# Designing a minibinder for D-aminoacyl-tRNA deacylase

An exposed β-strand edge offers hydrogen bonds to a partner's backbone, while the greasy side chains beside it need covering and the charged ones nearby need water or a counterpart. That is the chemical problem at this site on D-aminoacyl-tRNA deacylase from Candidatus Collierbacteria. All structures here, and every gain, loss or tie, are computed rather than measured.

Target sequence: MIAVVQNIDSGSVSFKNDSNSQRKSQMGLIVFLGVSKTDTERDVEKVSNKLLKLRVFPDSDQKMNLDIKSVGGEILLISQFTLLGNLKGNNRPDFTNAAEKELASNLYEQFADKLTEAGVRVTKGYFGEHMKIQVDLNGPVTIILDSEKL

Starting binder, 91 residues: GRRTITSDSDSDAVAAAFRAFVEGRLSLDDTVRSLPDGDPGSALDAVEREREEYVREHGGSPRLQIAFARFLLLLLALMSGAVEIEISVSS

Folding the sequences together gives this model.
């Protein structure tokens, strides 16, 4: 499981053709979550716990010492379903069967639930849909979390 | 299985696109058209390696940090099914 994490001042996601579908996130993080077919609830736990403990926000001395909860930050969570589909040698980026798609959706929802249970507001993207994304990056700061390296 | 050859050529194309973008030779919109279709998973590793190589050659800079973040956000948004992406940077 891979999470790519970037600091944001704001972000939003909508369906390409429906501005009324817009979901907005305030200051915090954008997170692109990549789920592989070998991932489990253990990978969700590892990555979500590490994400919540990241010290990527400046304190009063402008040092990166604060975590997302300390700053009252929000998470804009985007599914990276196709990111991990090709890492193991198959070039087809799509999940051709319903079981693999269901697994990825289930783990994505569990990941969002872990963050919400920790007291962080989560704005979810539109899983498996064409999206319009707007992001105001801060810093910028970029962190990559890989459950196989944790 | 043949473990090696097609991934390397796609990774080289992504690395070349990143370097061209950093150097101002490739616009954000043109980046979408220059990315290979076949191996989006290795693209992340290729961008990270190319950024590290660029830092070795030219040193780190705020311009490189901004370019890396914008290119990576574009790459990941496209891999997530985004069809329109708007990126601003503030500090």
């Amino acid at each position: 499981m891979i999470a790519v994490v970037q600091n944001i001042d704001s972000g939003s996601v909508s369906f390409k053709n429906d501005s009324n579908s817009q979901r907005k996130s305030q200051m915090g993080l954008i997170v692109f979550l990549g789920v592989s077919k070998t991932d489990t609830e253990r990978d969700v736990e590892k990555v979500s716990n590490k994400l919540l403990k990241l010290r990527v926000f400046p304190d009063s001395d402008q040092k990166m010492n604060l975590d997302i909860k300390s700053v009252g930050g929000e998470i804009l969570l985007i599914s990276q379903f196709t990111l991990l589909g090709n890492l193991k040698g198959n070039n087809r980026p799509d999940f051709t069967n319903a079981a693999e798609k269901e697994l990825a959706s289930n783990l994505y929802e569990q990941f969002a639930d872990k963050l919400t249970e920790a007291g962080v507001r989560v704005t979810k993207g539109y899983f498996g849909e064409h999206m319009k994304i707007q992001v105001d990056l801060n810093g910028p700061v970029t962190i990559i979390l890989d459950s196989e390296k944790l | 299985g043949r473990r090696t050859i097609t991934s390397d050529s796609d990774s080289d194309a992504v690395a070349a696109a990143f370097r061209a973008f950093v150097e101002g030779r490739l616009s954000l919109d043109d980046t979408v058209r220059s990315l290979p279709d076949g191996d989006p998973g290795s693209a992340l590793d290729a961008v990270e390696r190319e950024r590290e190589e660029y830092v070795r050659e030219h040193g780190g800079s705020p311009r490189l940090q901004i370019a890396f973040a914008r290119f990576l956000l574009l790459l990941l948004a496209l891999m997530s099914g985004a069809v329109e992406i708007e990126i601003s940077v503030s500090s």

The binder pairs its strand with target residues Met131 to Leu137 and lays its fourth helix across the target's Val4, Phe32, Pro140 and Thr142. Its third helix reaches target Ile144. Each variant is made from, and compared with, the best design so far, called the incumbent. Mutations always refer to the binder.

## Val83Leu

Does Val83Leu improve binding, or is it a liability?

Prediction: It improves binding. Near the start of the binder's strand, valine rests against target Lys16 and His130. In a shifted pose, leucine instead nestles among target Phe32, Met131 and Ile133, and binder Asp45 gains a salt bridge to target Lys149. Burying the longer hydrophobic side chain plausibly outweighs the contacts lost in the shift. This variant becomes the incumbent.

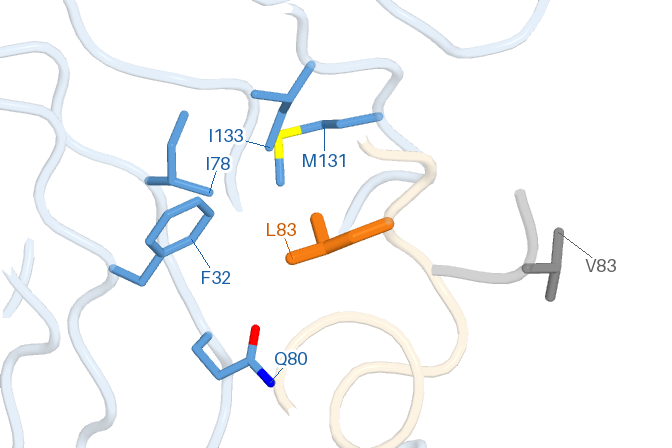
Val83Leu near target Phe32, Met131 and Ile133, with the old binder laid onto the new pose, the old side chain gray, the new one orange and target residues blue. The close-ups each come from a single predicted structure, whose polar contacts are dashed; the description keeps to bonds found in a majority of the models.

## Asp37Arg + Leu74Val + Met79Gln

Is the Asp37Arg + Leu74Val + Met79Gln variant a weaker or stronger partner for the target?

Prediction: Apparently neither. Loop residue 37 gives up its salt bridge to target Lys88. In the fourth helix, position 74 makes no lasting contact either way, and position 79 only grazes the target. The bridge may be dispensable, though compensation is possible. The incumbent stays.

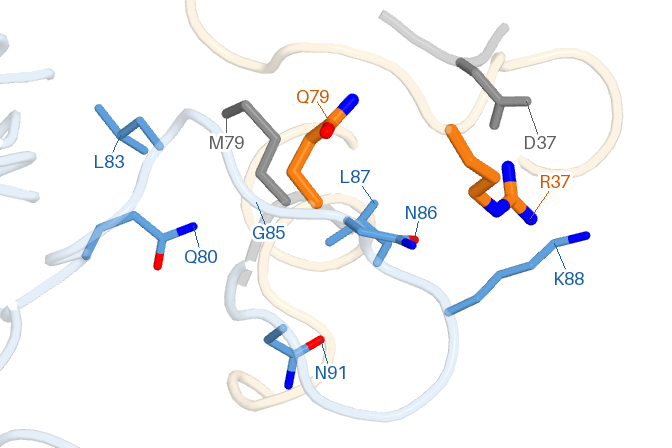
Met79Gln and Asp37Arg near target Gln80, Leu83, Leu87 and Lys88.

## Ala69Gln

Rank Ala69Gln against the incumbent: which binds the target more strongly?

Prediction: The incumbent, by a wide margin. Ala69, in the fourth helix, sits against target Pro140. Glutamine keeps the backbone hydrogen bond to target Gln6 and adds bonds to the backbone of target Gly139 and Val141, but binder positions 66 and 69 both leave Pro140. The larger side chain probably stops the helix from seating closely.

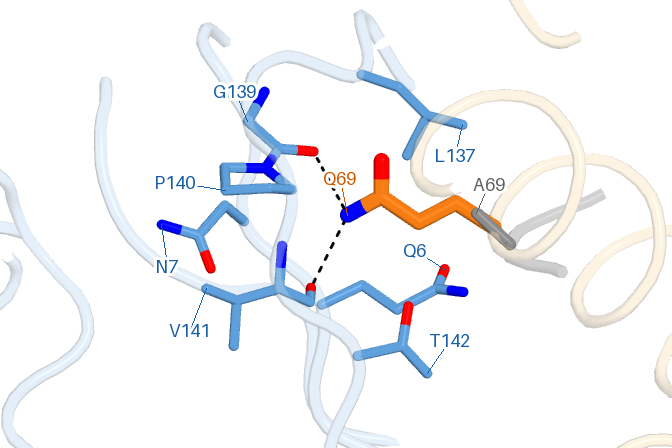
Ala69Gln among target Gln6, Leu137, Gly139, Pro140 and Val141.

## Ala82Asn

Should I expect Ala82Asn to boost binding?

Prediction: No, expect no change. In the loop before the binder's strand, both residues touch target His130 and pair with the backbone of target Met131. Asparagine adds a hydrogen bond to the backbone of target Glu129, which may merely replace one with water. It is not kept.

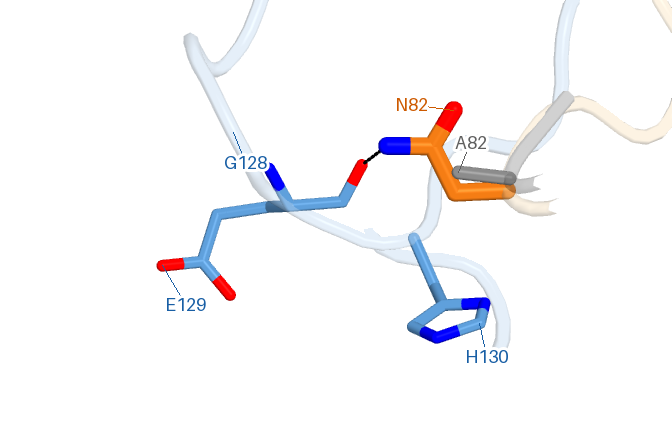
Ala82Asn beside target Gly128, Glu129 and His130.

## Asp45His + Gly81Leu + Ile87Leu

Would the Asp45His + Gly81Leu + Ile87Leu variant outcompete the incumbent for the target?

Prediction: No, plausibly it would lose. Histidine in the third helix replaces repulsion from target Asp146 with a hydrogen bond, but forfeits the salt bridge to target Lys149. On the strand, binder Leu87 keeps target Leu137 and loses Val135. Loop position 81 still just brushes target His130. The blame cannot be divided among the mutations.

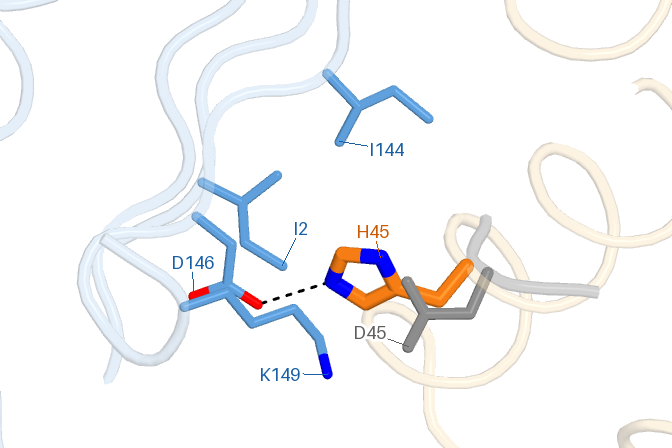
Asp45His near target Ile144, Asp146 and Lys149.

## Asp37Glu + Ile66Ala + Leu75Glu

What happens to binding of the target when the binder carries Asp37Glu + Ile66Ala + Leu75Glu?

Prediction: Binding probably deteriorates sharply. The variant has no reliable placement, so its contacts cannot be read. Previously, Asp37 pairs with target Lys88 and Ile66 covers target Pro140, while Leu75 has no stable target partner. Trimming that cover or putting charge into the fourth helix could each do harm.

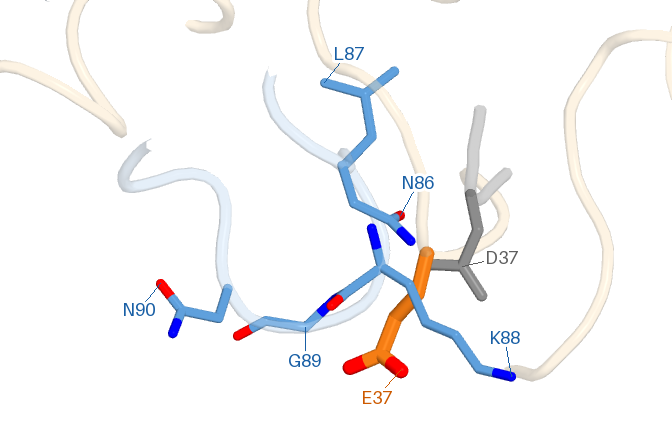
Asp37Glu near target Asn86, Leu87 and Lys88, with the variant laid onto the earlier design's pose.

## Glu48Trp

Does Glu48Trp improve binding, or is it a liability?

Prediction: It's a liability. From the third helix, glutamate only skims target Ile144. Tryptophan presses against it, but binder Leu72 loses its own contact there. The bulky ring may simply displace existing packing at a crowded spot.

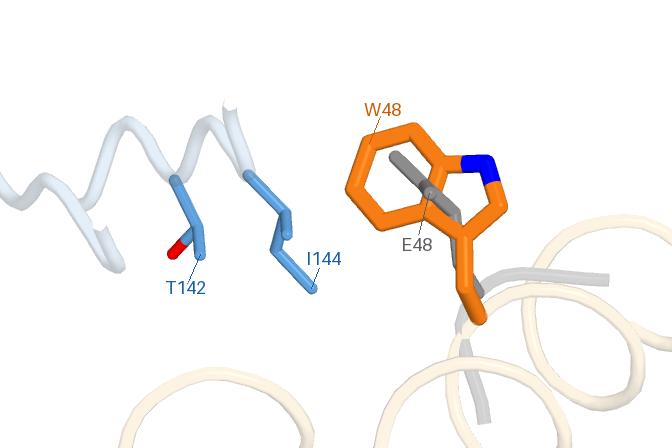
Glu48Trp beside target Thr142 and Ile144.

## Leu73Thr + Met79His + Ser90Leu

Is the Leu73Thr + Met79His + Ser90Leu variant a weaker or stronger partner for the target?

Prediction: Weaker, it appears. The shorter, polar Thr73 no longer reaches target Phe32 from the fourth helix. Just past the strand, Leu90 loses serine's hydrogen bonds to target Asp9 and Leu137. The backbone of His79 gains a bond to target Thr82. Either loss could explain the decline, and neither is tested alone.

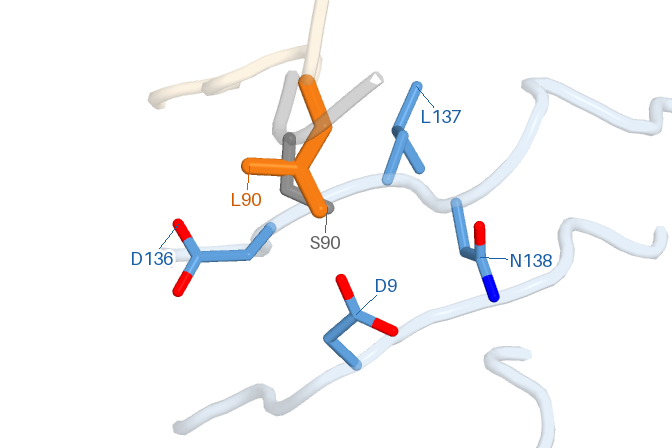
Ser90Leu near target Asp9, Asp136, Leu137 and Asn138.

## Pro36Ala

Rank Pro36Ala against the incumbent: which binds the target more strongly?

Prediction: Neither; they look equivalent. This loop position has no persistent target contact with either residue, and proline's rigidity seems unnecessary. The incumbent stays.

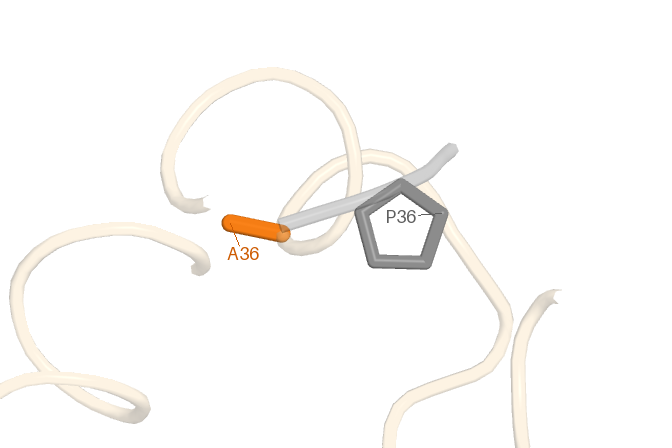
Pro36Ala, with the old binder laid onto the new pose and no target residue close enough to draw.

## Leu78Ile

Should I expect Leu78Ile to boost binding?

Prediction: No, expect no change. Neither isomer engages the target steadily from this part of the fourth helix, and the swap preserves size and hydrophobicity. Leu78 remains.

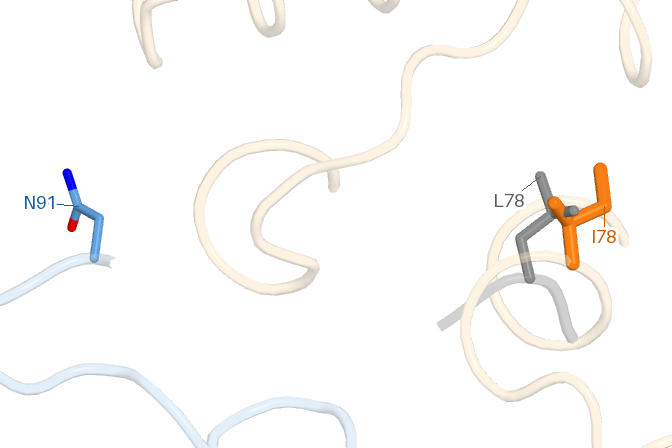
Leu78Ile near target Asn91.

## Gly81Glu

Would the Gly81Glu variant outcompete the incumbent for the target?

Prediction: No, plausibly it would lose. Both residues make only glancing contact with target His130, so the contacts do not explain the decline. The turn from helix to strand may need glycine's backbone freedom, which would also fit the earlier setback involving Gly81Leu.

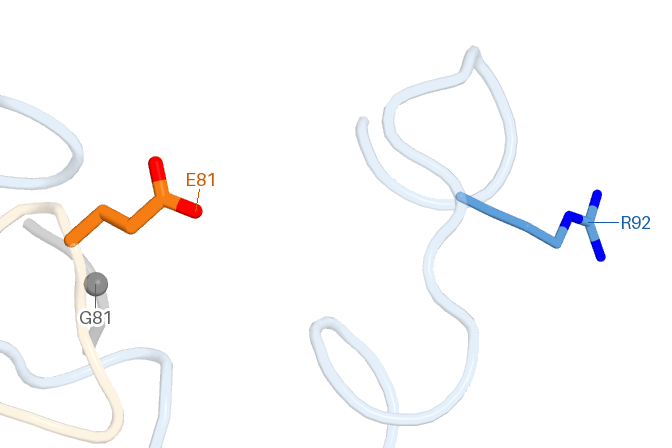
Gly81Glu near target Arg92.

## Ala69Arg + Leu78Pro + Glu86Lys

What happens to binding of the target when the binder carries Ala69Arg + Leu78Pro + Glu86Lys?

Prediction: Binding probably deteriorates severely. No trustworthy arrangement of the complex emerges. Arginine is bulky for alanine's place against target Pro140, proline can disrupt the fourth helix, and lysine replaces a strand glutamate that hydrogen-bonds to target Gln134. Any of these could contribute.

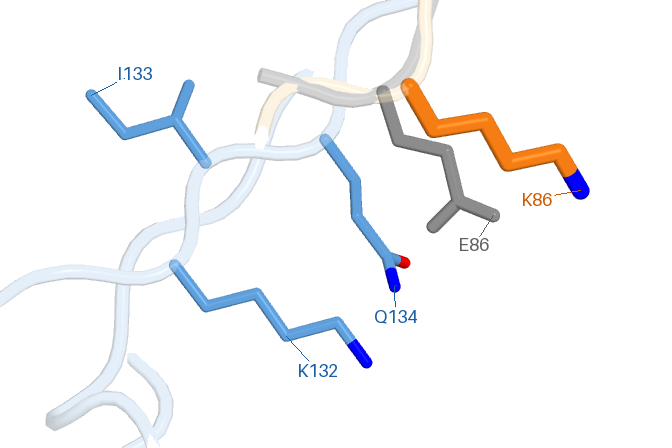
Glu86Lys beside target Lys132, Ile133 and Gln134.

## Leu83Pro

Does Leu83Pro improve binding, or is it a liability?

Prediction: It's a serious liability. Proline abandons target Phe32, Met131 and Ile133 and scarcely reaches His130. Neighbouring binder Ala82 also loses its backbone pairing with target Met131. With a constrained ring and no amide hydrogen, proline probably distorts the start of the strand.

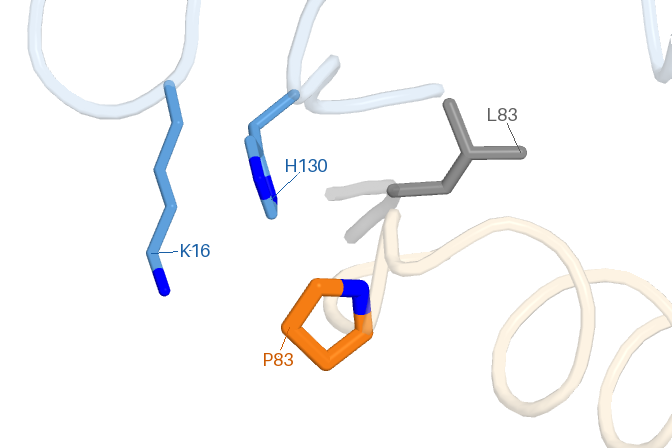
Leu83Pro near target Lys16 and His130, with the old binder laid onto the new pose.

## Phe68Gln

Is the Phe68Gln variant a weaker or stronger partner for the target?

Prediction: Much weaker, it appears. Phenylalanine in the fourth helix lies against target Thr142, which glutamine hardly meets, and binder Leu72 loses target Ile144. The broad ring probably both covers the target and supports neighbouring packing, which a flexible amide does poorly.

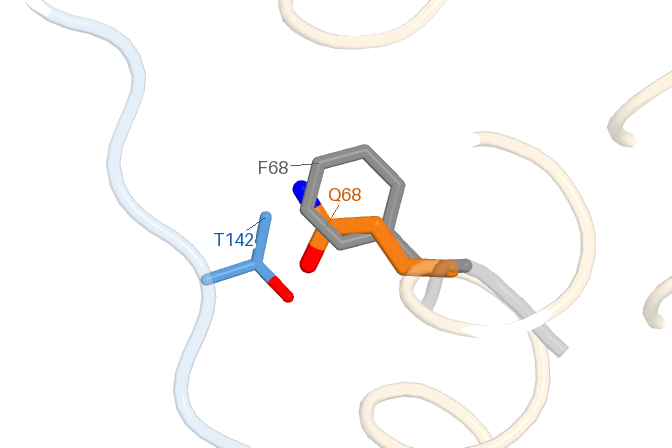
Phe68Gln beside target Thr142.

## Leu83Glu

Rank Leu83Glu against the incumbent: which binds the target more strongly?

Prediction: Neither; they look equivalent. The pose shifts, and glutamate leaves the hydrophobic cluster for the site valine occupied. There it forms a salt bridge with target Lys16, a hydrogen bond with His130 and backbone pairing with Met131. These polar contacts, which valine's side chain cannot make, seem to offset the lost burial. Leu83 stays.

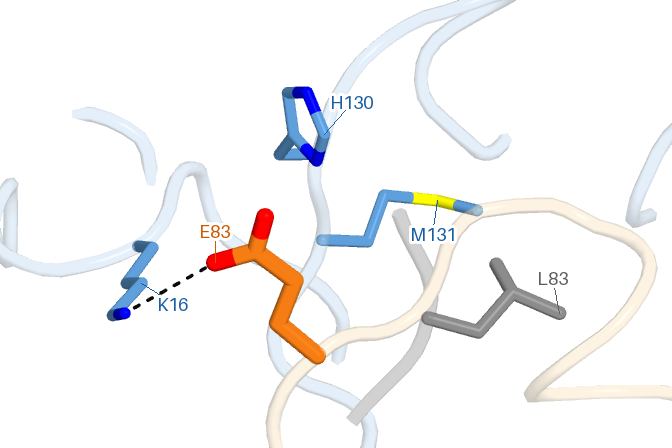
Leu83Glu near target Lys16, His130 and Met131, with the old binder laid onto the new pose.

## Pro62Arg + Leu72Val + Ala82Asn

Should I expect Pro62Arg + Leu72Val + Ala82Asn to boost binding?

Prediction: Yes, a boost is likely. In the fourth helix, Arg62 hydrogen-bonds to the backbone of target Gly139, where proline had no lasting contact, and position 72 switches from target Ile144 to Val4. Asn82 keeps alanine's contacts, and binder Val89 now meets target Pro140. Since Ala82Asn alone is neutral, the helix mutations are likelier contributors, though neither is isolated. This variant becomes the incumbent.

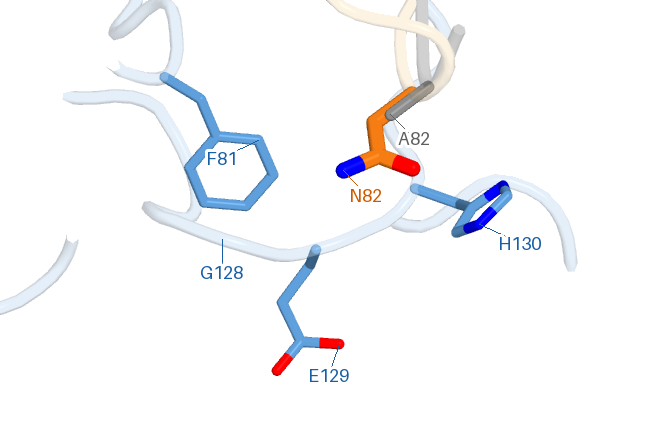
Ala82Asn near target Phe81, Gly128, Glu129 and His130.

## Ala69Gln, revisited

Would the Ala69Gln variant outcompete the incumbent for the target?

Prediction: No, plausibly it would lose heavily. Glutamine retains target Pro140 this time and also leans on Gln6 and Leu137. However, hydrogen bonds from binder Arg62 to target Gly139 and binder Ser88 to target Asp136 disappear. Binder Glu86 gains a salt bridge to target Lys132, without rescuing the variant. Crowding is again the likely cause.

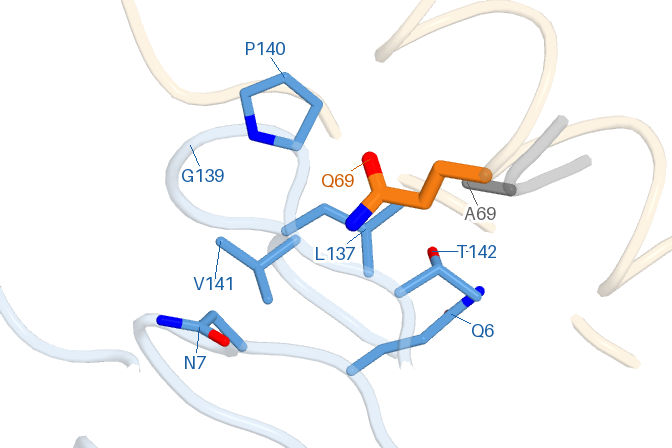
Ala69Gln among target Gln6, Leu137, Pro140 and Thr142.

## Glu48Gln

What happens to binding of the target when the binder carries Glu48Gln?

Prediction: Binding probably stays level. Glutamate lightly touches target Ile144 and Lys149, and the similarly sized glutamine only Ile144. Binder Leu76 loses a hydrogen bond and Val89 a packing contact, at no evident cost. Charge here seems to matter less than bulk. Glu48 is retained.

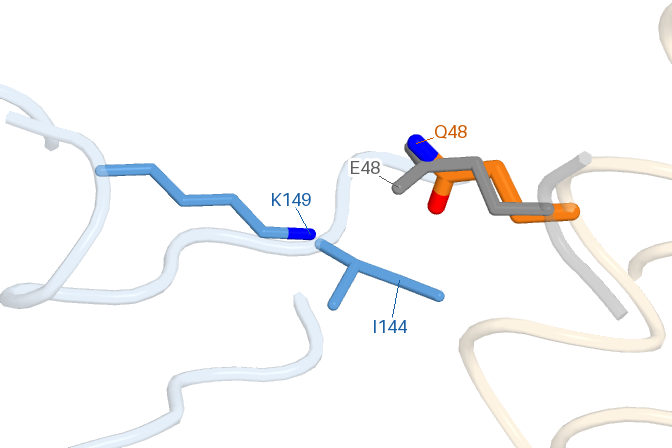
Glu48Gln near target Ile144 and Lys149.

## The resulting design

The best design carries Pro62Arg + Leu72Val + Ala82Asn + Val83Leu. Its interface is confidently modelled, and it is predicted to bind far better than the starting binder.

Final sequence: GRRTITSDSDSDAVAAAFRAFVEGRLSLDDTVRSLPDGDPGSALDAVEREREEYVREHGGSRRLQIAFARFVLLLLALMSGNLEIEISVSS

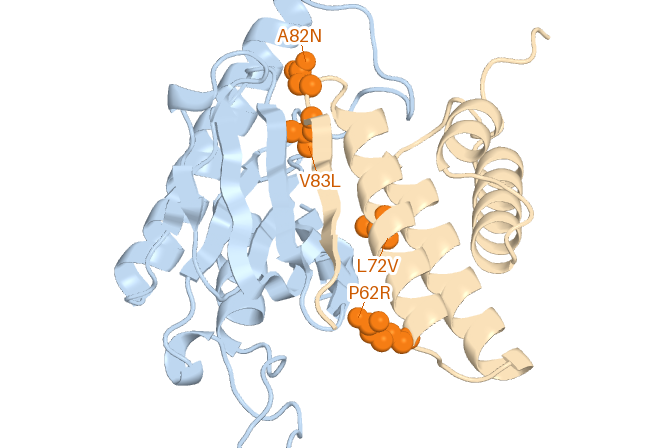
The whole final complex, with the target pale blue, the binder pale orange and side chains that differ from the start as orange spheres.

## What does this target want from a binder?

The predictions favor an unbroken pairing of binder residues 82 to 90 with target Met131 to Leu137, entered through a flexible Gly81. Position 83 suits either leucine, buried against target Phe32, Met131 and Ile133, or glutamate, facing target Lys16 and His130. Binder Ile85 and Ile87 add hydrophobic cover, while Ser88 and Ser90 offer small hydroxyl groups to target Asp136 and Asp9.

On the fourth helix, they favor a small Ala69 against target Pro140, an aromatic Phe68 on Thr142, and hydrophobic side chains at 66, 73 and 76 over target Pro140, Phe32 and Val4. Arg62 and Val72 are supported only in combination.

They disfavor proline at 83, larger residues at 69 or 81, glutamine at 68 and tryptophan at 48. Added contacts at this site are no guarantee of a predicted gain, especially when they displace existing ones.